# Nanobody edits at the interface with a Thermofilum DUF504 protein

The starting design is a 124-residue nanobody (VHH) that has no reliably predicted position on its target, a DUF504 domain-containing protein from Thermofilum sp. All structures and binding outcomes here come from computation, not measurement.

Target sequence: MAVSGARRNPLRNLLIRLVWDSSLNPGDYVISFRSRGAPSGVEAVRGDALEKVYLRGFEARVGGRVRYIPFHRVVEVRNEATGEVLYSSRKALEEK

Starting nanobody: QVQLVESGGGLVQAGGSLTLSCVASGRTSSLYHMGWFRQAPGKEREFVAAILLLDGITNYADSVKGRFTISRDDAKNTVYLQMNSLKPEETAVYYCAAGGTGRRHRSVDGYAYWGQGTQVTVSS

Backbone model:
Amino acid sequence: MAVSGARRNPLRNLLIRLVWDSSLNPGDYVISFRSRGAPSGVEAVRGDALEKVYLRGFEARVGGRVRYIPFHRVVEVRNEATGEVLYSSRKALEEK
Amino acid sequence: QVQLVESGGGLVQAGGSLTLSCVASGRTSSLYHMGWFRQAPGKEREFVAAILLLDGITNYADSVKGRFTISRDDAKNTVYLQMNSLKPEETAVYYCAAGGTGRRHRSVDGYAYWGQGTQVTVSS
């Protein structure tokens, strides 16, 4: 495959799996991201709200609207059913 | 505003091979995934294979795994379906599909654009 072997973005790969891998229950996964509009500075969406995953970000349904969220704003991806943290960003965690 | 044109259908003996092509034109840069479906006479259109265009990740119906391969040529805006070890029950019109959300890539309602279909006939 001419394309796939050169890309190593673990967050992107994880989000693609939530959309594409039918063995996963995407509703179990919570994706938290920085948001100025949120009282705590962080918003969350569930994996079953994912629409499309692009090179540098993703679209998800948030509050009835499709929004684009860049990967650099993502703080955490957690499986809520098991408690497992699959992705965590130290840089995003250190910012307000 | 995407047009899809299938080609490569025809008559083939059981156990034989055939390659289908689907050329996409129009506003193709926004396409996320493409797929192949088939419809035998008197049956519902059923999923065969799909590919995520950016990453090349594929999915297959269980009935075709190991025998069919979906692939793409980005330079030609073309998706292929290589069909090996064909069976008479695989006689159907094969449709190319594109667009929609990748979440529903195994369902007819997950695709916005459809080709006219190409007939595949597998003789026993």

Residues are numbered sequentially along each chain, not by an antibody scheme. Each mutant is compared with the parent, the best design up to that point, and its edits carry forward only if it becomes the new parent.

## The CDR3 loop

G100K+R103K changes two CDR3 residues, neither of which has assignable contacts in the starting design. The pair is predicted to make the nanobody bind better, and the mutant becomes the parent. The complex now has a defined pose, in which Lys103 hydrogen-bonds to the backbone of target Asp48 and Leu50, while Lys100 only grazes target Lys52. A lysine amine suits backbone carbonyls, which may help anchor the loop, but the two edits cannot be credited separately.

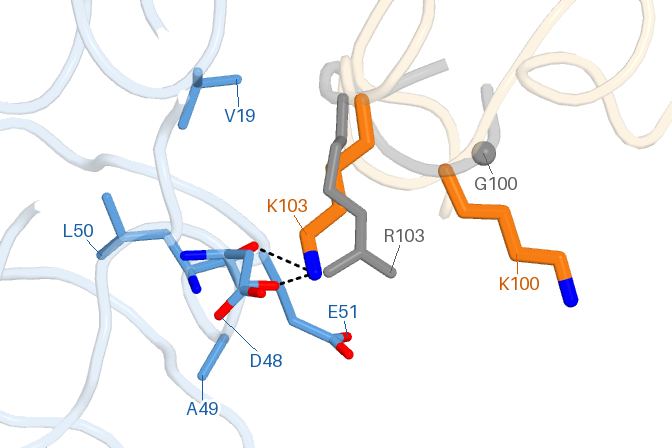
G100K+R103K near target Asp48, Leu50 and Glu51, with old side chains in gray, new ones in orange and target residues in blue. Here and below, any dashes link polar atoms that lie close in one sampled model; the discussion ignores those that don't recur across predictions.

K103D+R106P replaces that hydrogen-bonding Lys103, along with Arg106, which brushes target Ser22. With these edits, predicted affinity decreases. The mutant has no dependable pose. Aspartate cannot donate hydrogen bonds to carbonyls and may be repelled by target Asp48 and Glu51, while proline could distort the loop.

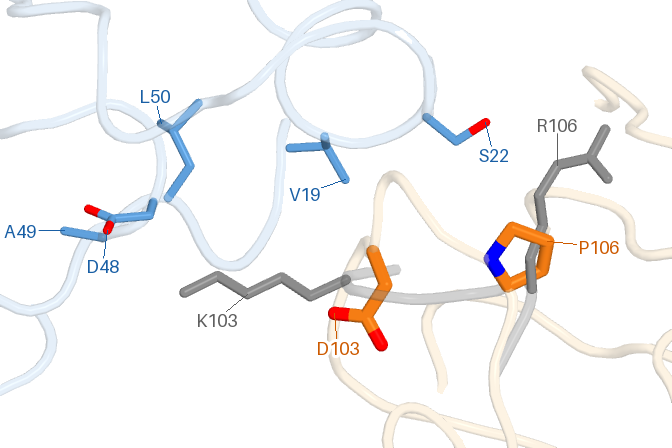
K103D+R106P laid onto the parent's pose, near target Ser22, Asp48 and Leu50.

G102M+H105W alters Gly102, which just reaches target Val19 and Trp20, and His105, which rests on target Trp20 and hydrogen-bonds to its backbone. In our computational screen, the pair is predicted to strengthen binding greatly, and it enters the parent. Met102 packs against target Ile16, Val19 and Trp20 on a helix, Leu50 in a loop, and Glu51, Lys52 and Val53 on a strand. Its backbone hydrogen-bonds to target Trp20 and to the backbone of target Glu51. Trp105 lies against target Trp20 and Ser22 and hydrogen-bonds to the backbone of target Val19.

Elsewhere, Lys103 gains a salt bridge with target Glu51, while binder Leu54 and Asn59 lose their packing on target Tyr54 and Trp20, respectively. The gain probably reflects the two larger side chains together burying nonpolar surface.

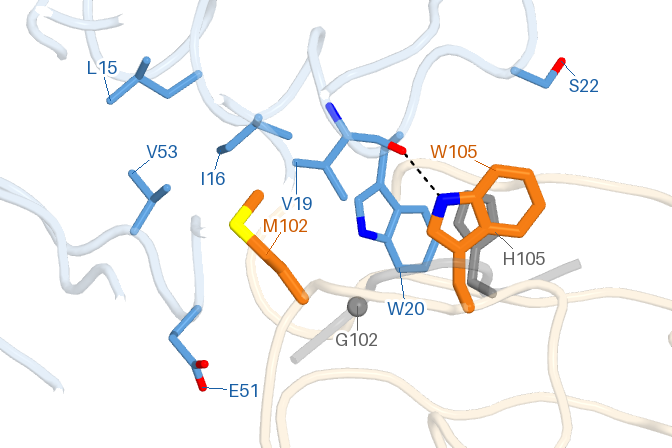
G102M+H105W with target Ile16, Val19, Trp20, Ser22, Glu51 and Val53.

## CDR1, CDR2 and their neighbors

Y32W changes a CDR1 tyrosine that packs against target Lys52 and hydrogen-bonds to the backbone of target Val53. The edit is predicted to make the nanobody bind much better, and it joins the parent. Trp32 gives up the hydrogen bond but spreads across target Lys52, Val53 and Tyr54. Broad coverage by the larger ring appears to be worth more here than the polar contact.

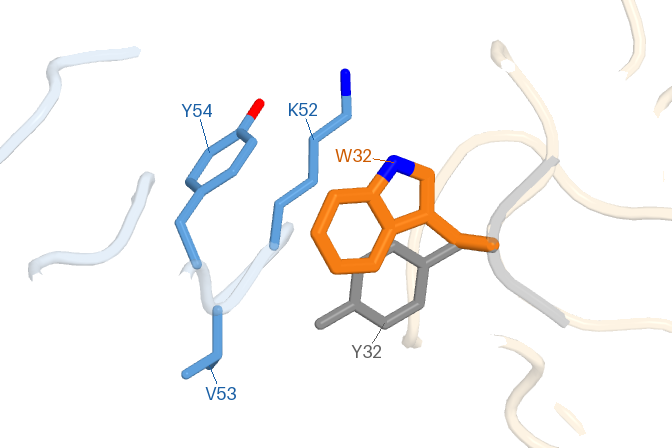
Y32W beside target Lys52, Val53 and Tyr54.

I57T replaces a CDR2 isoleucine that leans on target Trp20. With this edit, modelled affinity drops sharply. The nanobody no longer docks convincingly. Threonine keeps the branched shape but is smaller and more polar, so it probably covers the target's indole ring less well.

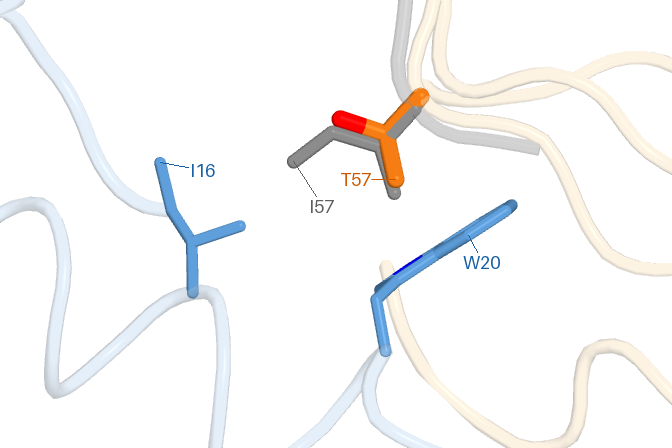
I57T laid onto the parent's pose, near target Ile16 and Trp20.

I51M+M102N changes binder Ile51, a CDR2 residue in marginal contact with target Trp20, and Met102, which spans the target's helix and strand. The screen predicts much weaker binding. No reliable pose remains. A short, polar asparagine seems ill suited to target Ile16, Val19 and Val53, although I51M could also disturb the base of CDR2.

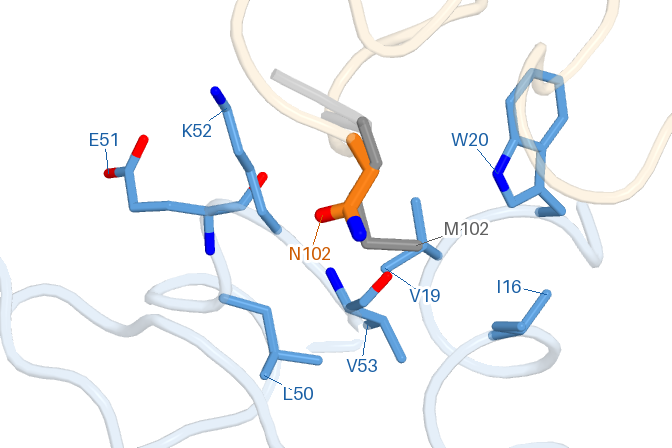
The M102N edit with target Ile16, Val19, Trp20 and Val53.

N59F replaces a CDR2 asparagine that, in the current parent, hydrogen-bonds to the backbone of target Trp20. The edit is predicted to make the nanobody bind far worse. Its placement becomes uncertain. Phenylalanine cannot form that side-chain hydrogen bond, and its ring may crowd a surface that other binder residues already cover.

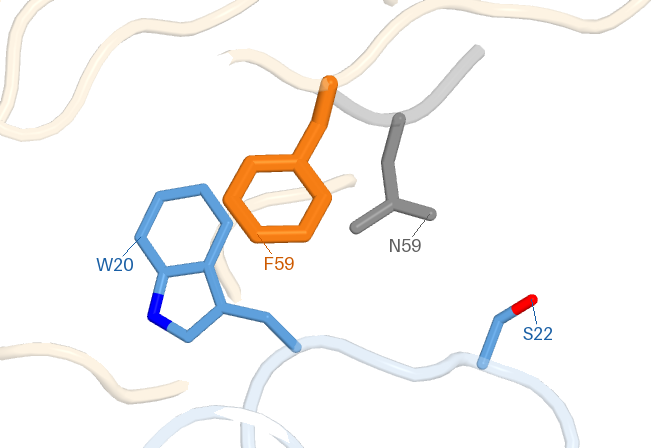
N59F near target Trp20 and Ser22.

## Contacts with the target's strand and helix

W32L+T101E changes Trp32, which covers target Lys52 through Tyr54, and CDR3 Thr101, which packs against target Glu51. With this pair, predicted affinity falls steeply. The model finds no settled arrangement. Leucine offers less surface than tryptophan, and Glu101 would put a negative charge next to target Glu51, so either edit could be responsible.

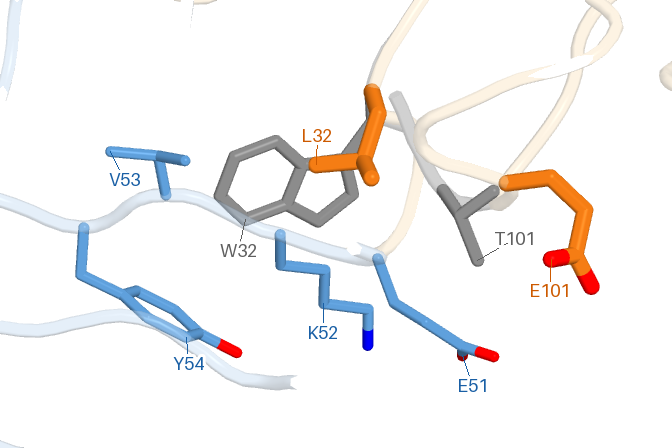
W32L+T101E laid onto the parent's pose, along target Glu51 through Tyr54.

L52W+T101V replaces binder Leu52, a CDR2 residue resting on target Trp20, and Thr101, the neighbor of target Glu51. In the screen, the pair is predicted to weaken binding greatly. The pose is again unresolved. Tryptophan may be too bulky at position 52, and valine lacks threonine's hydroxyl, but this mutant cannot separate those effects.

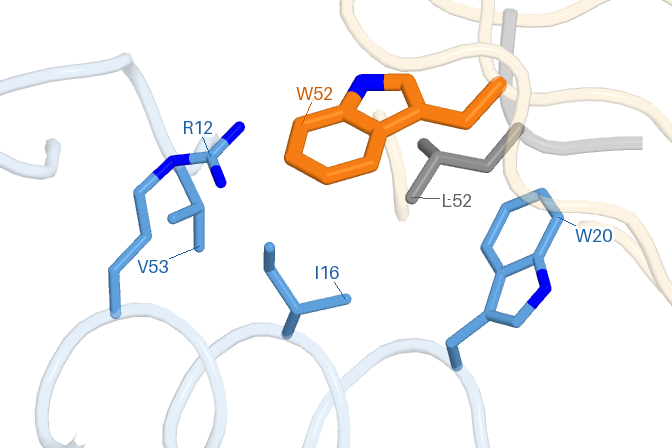
The L52W edit near target Arg12, Ile16, Trp20 and Val53.

T101R changes only the threonine that lies against target Glu51. It is predicted to make the nanobody bind much worse. The mutant has no trustworthy pose, even though arginine could in principle pair with the glutamate. The long side chain may not fit, or it may be repelled by target Lys52.

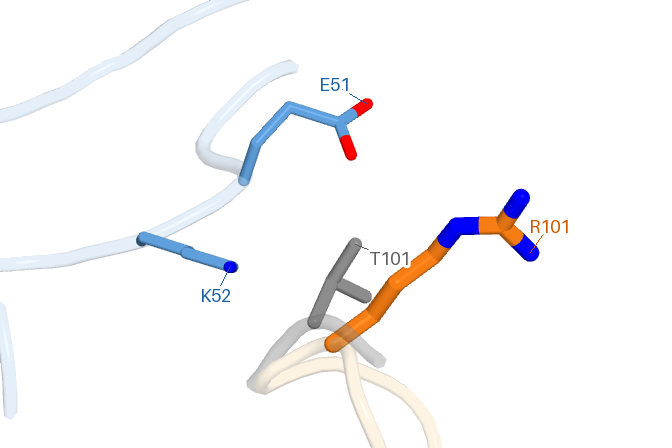
T101R beside target Glu51 and Lys52.

M102G+K103R returns two positions to their starting residues, replacing Met102, with its broad packing, and Lys103, the salt-bridge partner of target Glu51. Computed affinity decreases sharply, although a pose survives. Gly102 keeps the backbone hydrogen bond with target Glu51 but none of the packing. Arg103 forms no salt bridge and instead lies against target Asp48, hydrogen-bonding to its backbone.

Binder Trp32 also loses contact with target Tyr54, and Ile57 with target Trp20, while Asn59 gains packing on that tryptophan. Backbone pairing at position 102 thus appears insufficient without the side-chain contacts of positions 102 and 103.

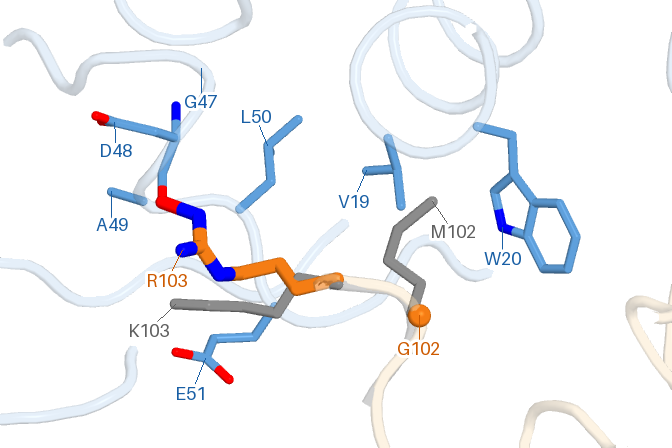
M102G+K103R with target Val19, Trp20, Asp48 and Glu51.

T101N+M102V changes Thr101, against target Glu51, and Met102, between the helix and strand. The screen predicts a large loss of binding. The chains adopt no clear arrangement. Valine is nonpolar but probably lacks methionine's reach, and asparagine differs from threonine in shape, so either could contribute.

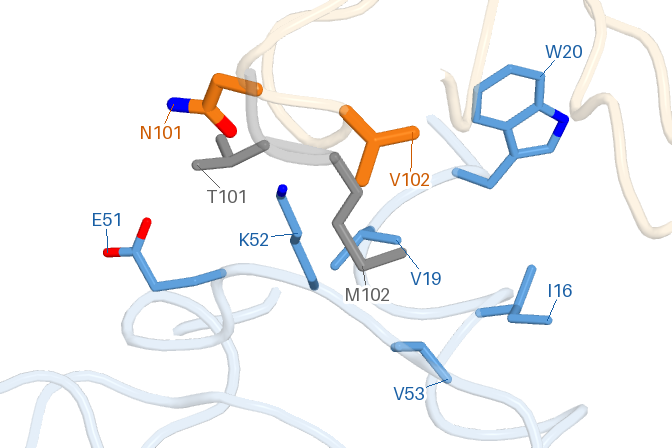
T101N+M102V with target Ile16, Val19, Trp20, Glu51, Lys52 and Val53.

N59L+K103R replaces two residues that make polar contacts, Asn59 with the backbone of target Trp20 and Lys103 with target Glu51. The pair is predicted to make the nanobody bind far worse. It yields no dependable pose. Leucine, like phenylalanine, cannot supply the hydrogen bond at position 59. Arginine keeps the charge at position 103 but may present it in a less suitable geometry.

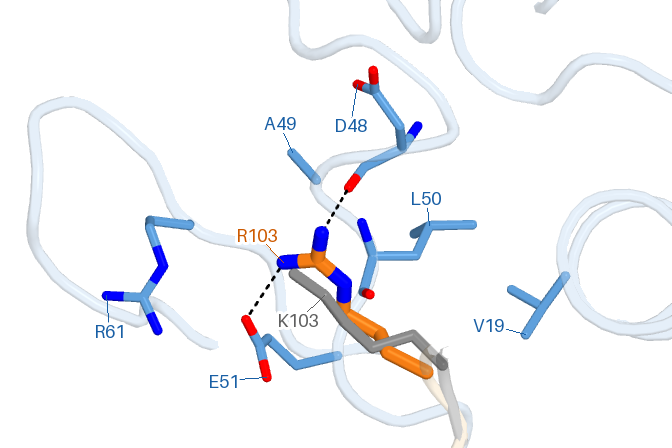
The K103R edit near target Asp48, Leu50, Glu51 and Arg61.

## Binder positions facing target Trp20 and Glu51

L52T+T101I changes binder Leu52, on target Trp20, and Thr101, on target Glu51. With these edits, expected affinity drops steeply. The nanobody cannot be placed reliably. The pair puts a polar group beside the aromatic ring and a nonpolar one beside the carboxylate, and both are plausible mismatches.

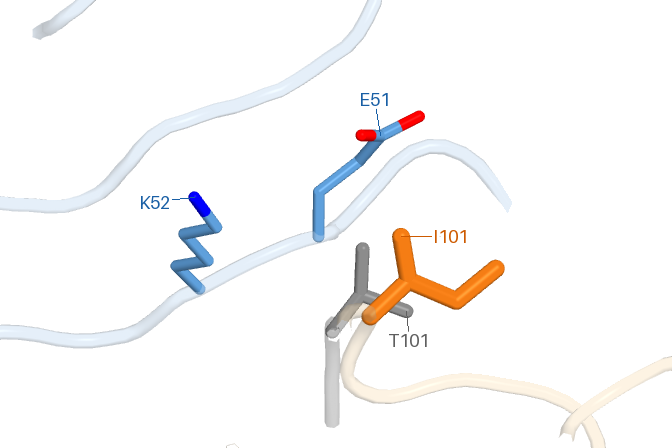
The T101I edit laid onto the parent's pose, beside target Glu51 and Lys52.

L52V+I57P replaces two CDR2 residues that both pack against target Trp20. In the screen, the pair is predicted to weaken binding greatly. No convincing pose emerges. Both replacements are smaller and probably leave the indole less covered, and proline may also reshape CDR2.

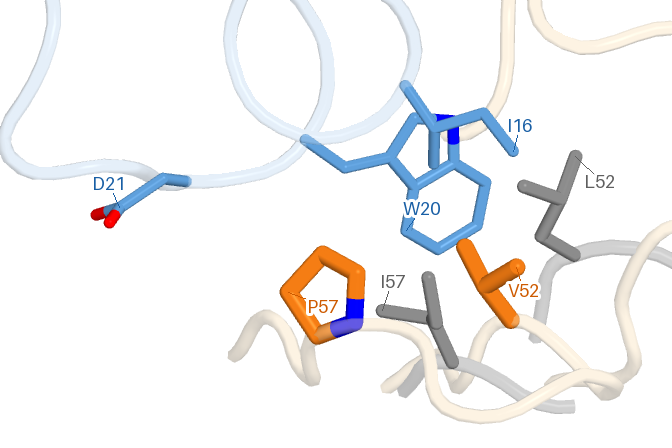
L52V+I57P near target Ile16, Trp20 and Asp21.

L52F+M102K changes binder Leu52, again at target Trp20, and Met102, whose partners include target Ile16, Val19 and Val53. It is predicted to make the nanobody bind much worse. The docking is uncertain. Lysine has roughly methionine's length but would bring a charge into a largely nonpolar patch, and phenylalanine may crowd position 52.

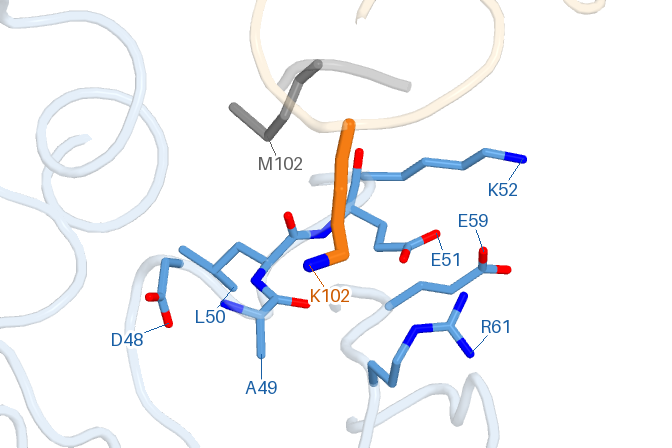
The M102K edit laid onto the parent's pose, near target Asp48, Leu50, Glu51 and Lys52.

T101V, on its own, swaps the threonine against target Glu51 for a side chain of nearly the same shape. Predicted affinity decreases sharply. Yet Val101 still packs against target Glu51, and Asn59 gains packing on target Trp20, so the contacts do not explain the loss. The threonine hydroxyl may support the loop's conformation or suit its polar surroundings. This edit could also account for the L52W+T101V result, leaving the effect of L52W open.

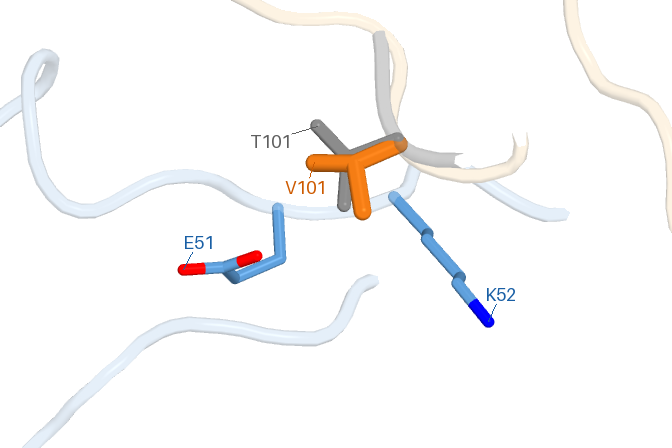
T101V beside target Glu51 and Lys52.

## The resulting interface

The best design overall carries Y32W+G100K+G102M+R103K+H105W. It has a confidently modelled interface and is predicted to bind far better than the starting nanobody.

Final nanobody: QVQLVESGGGLVQAGGSLTLSCVASGRTSSLWHMGWFRQAPGKEREFVAAILLLDGITNYADSVKGRFTISRDDAKNTVYLQMNSLKPEETAVYYCAAGKTMKRWRSVDGYAYWGQGTQVTVSS

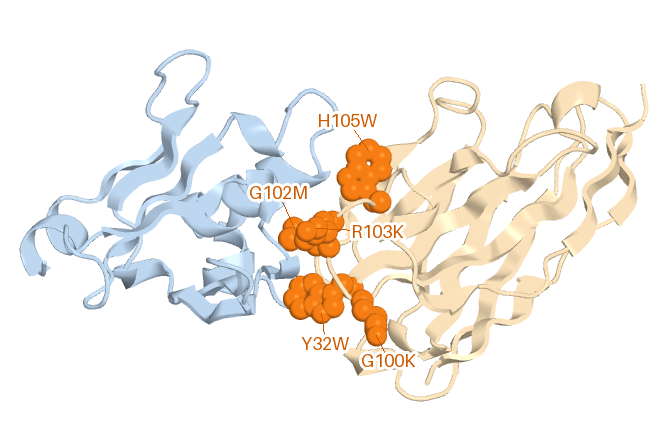
The final complex, with the target in pale blue, the binder in pale orange and side chains that differ from the start as orange spheres.

The predictions favor a binder that surrounds target Trp20 and reaches across to the strand from target Glu51 to Val53. Binder His33, Ala50, Leu52, Ile57 and Trp105 pack around that tryptophan, and Asn59 hydrogen-bonds to its backbone. Met102 links the helix and strand, and Trp32 covers target Lys52 through Tyr54. Salt bridges join binder Lys103 to target Glu51 and binder Asp55 to target Arg12, though Asp55 is never varied.

Single edits give the clearest guidance, favoring a large aromatic ring at binder position 32, a nonpolar isoleucine at 57, a small hydrogen-bonding side chain at 59 and threonine at 101. Paired edits suggest, less directly, a mid-sized aliphatic residue at 52, a long, flexible, nonpolar one at 102, lysine at 103 and tryptophan at 105. The predictions argue against thinning the nonpolar cover on target Trp20, putting hydrophobic bulk at 59, shortening or charging 102, and placing acidic residues near target Asp48 and Glu51. They also disfavor replacing Thr101, even with a residue of matching shape.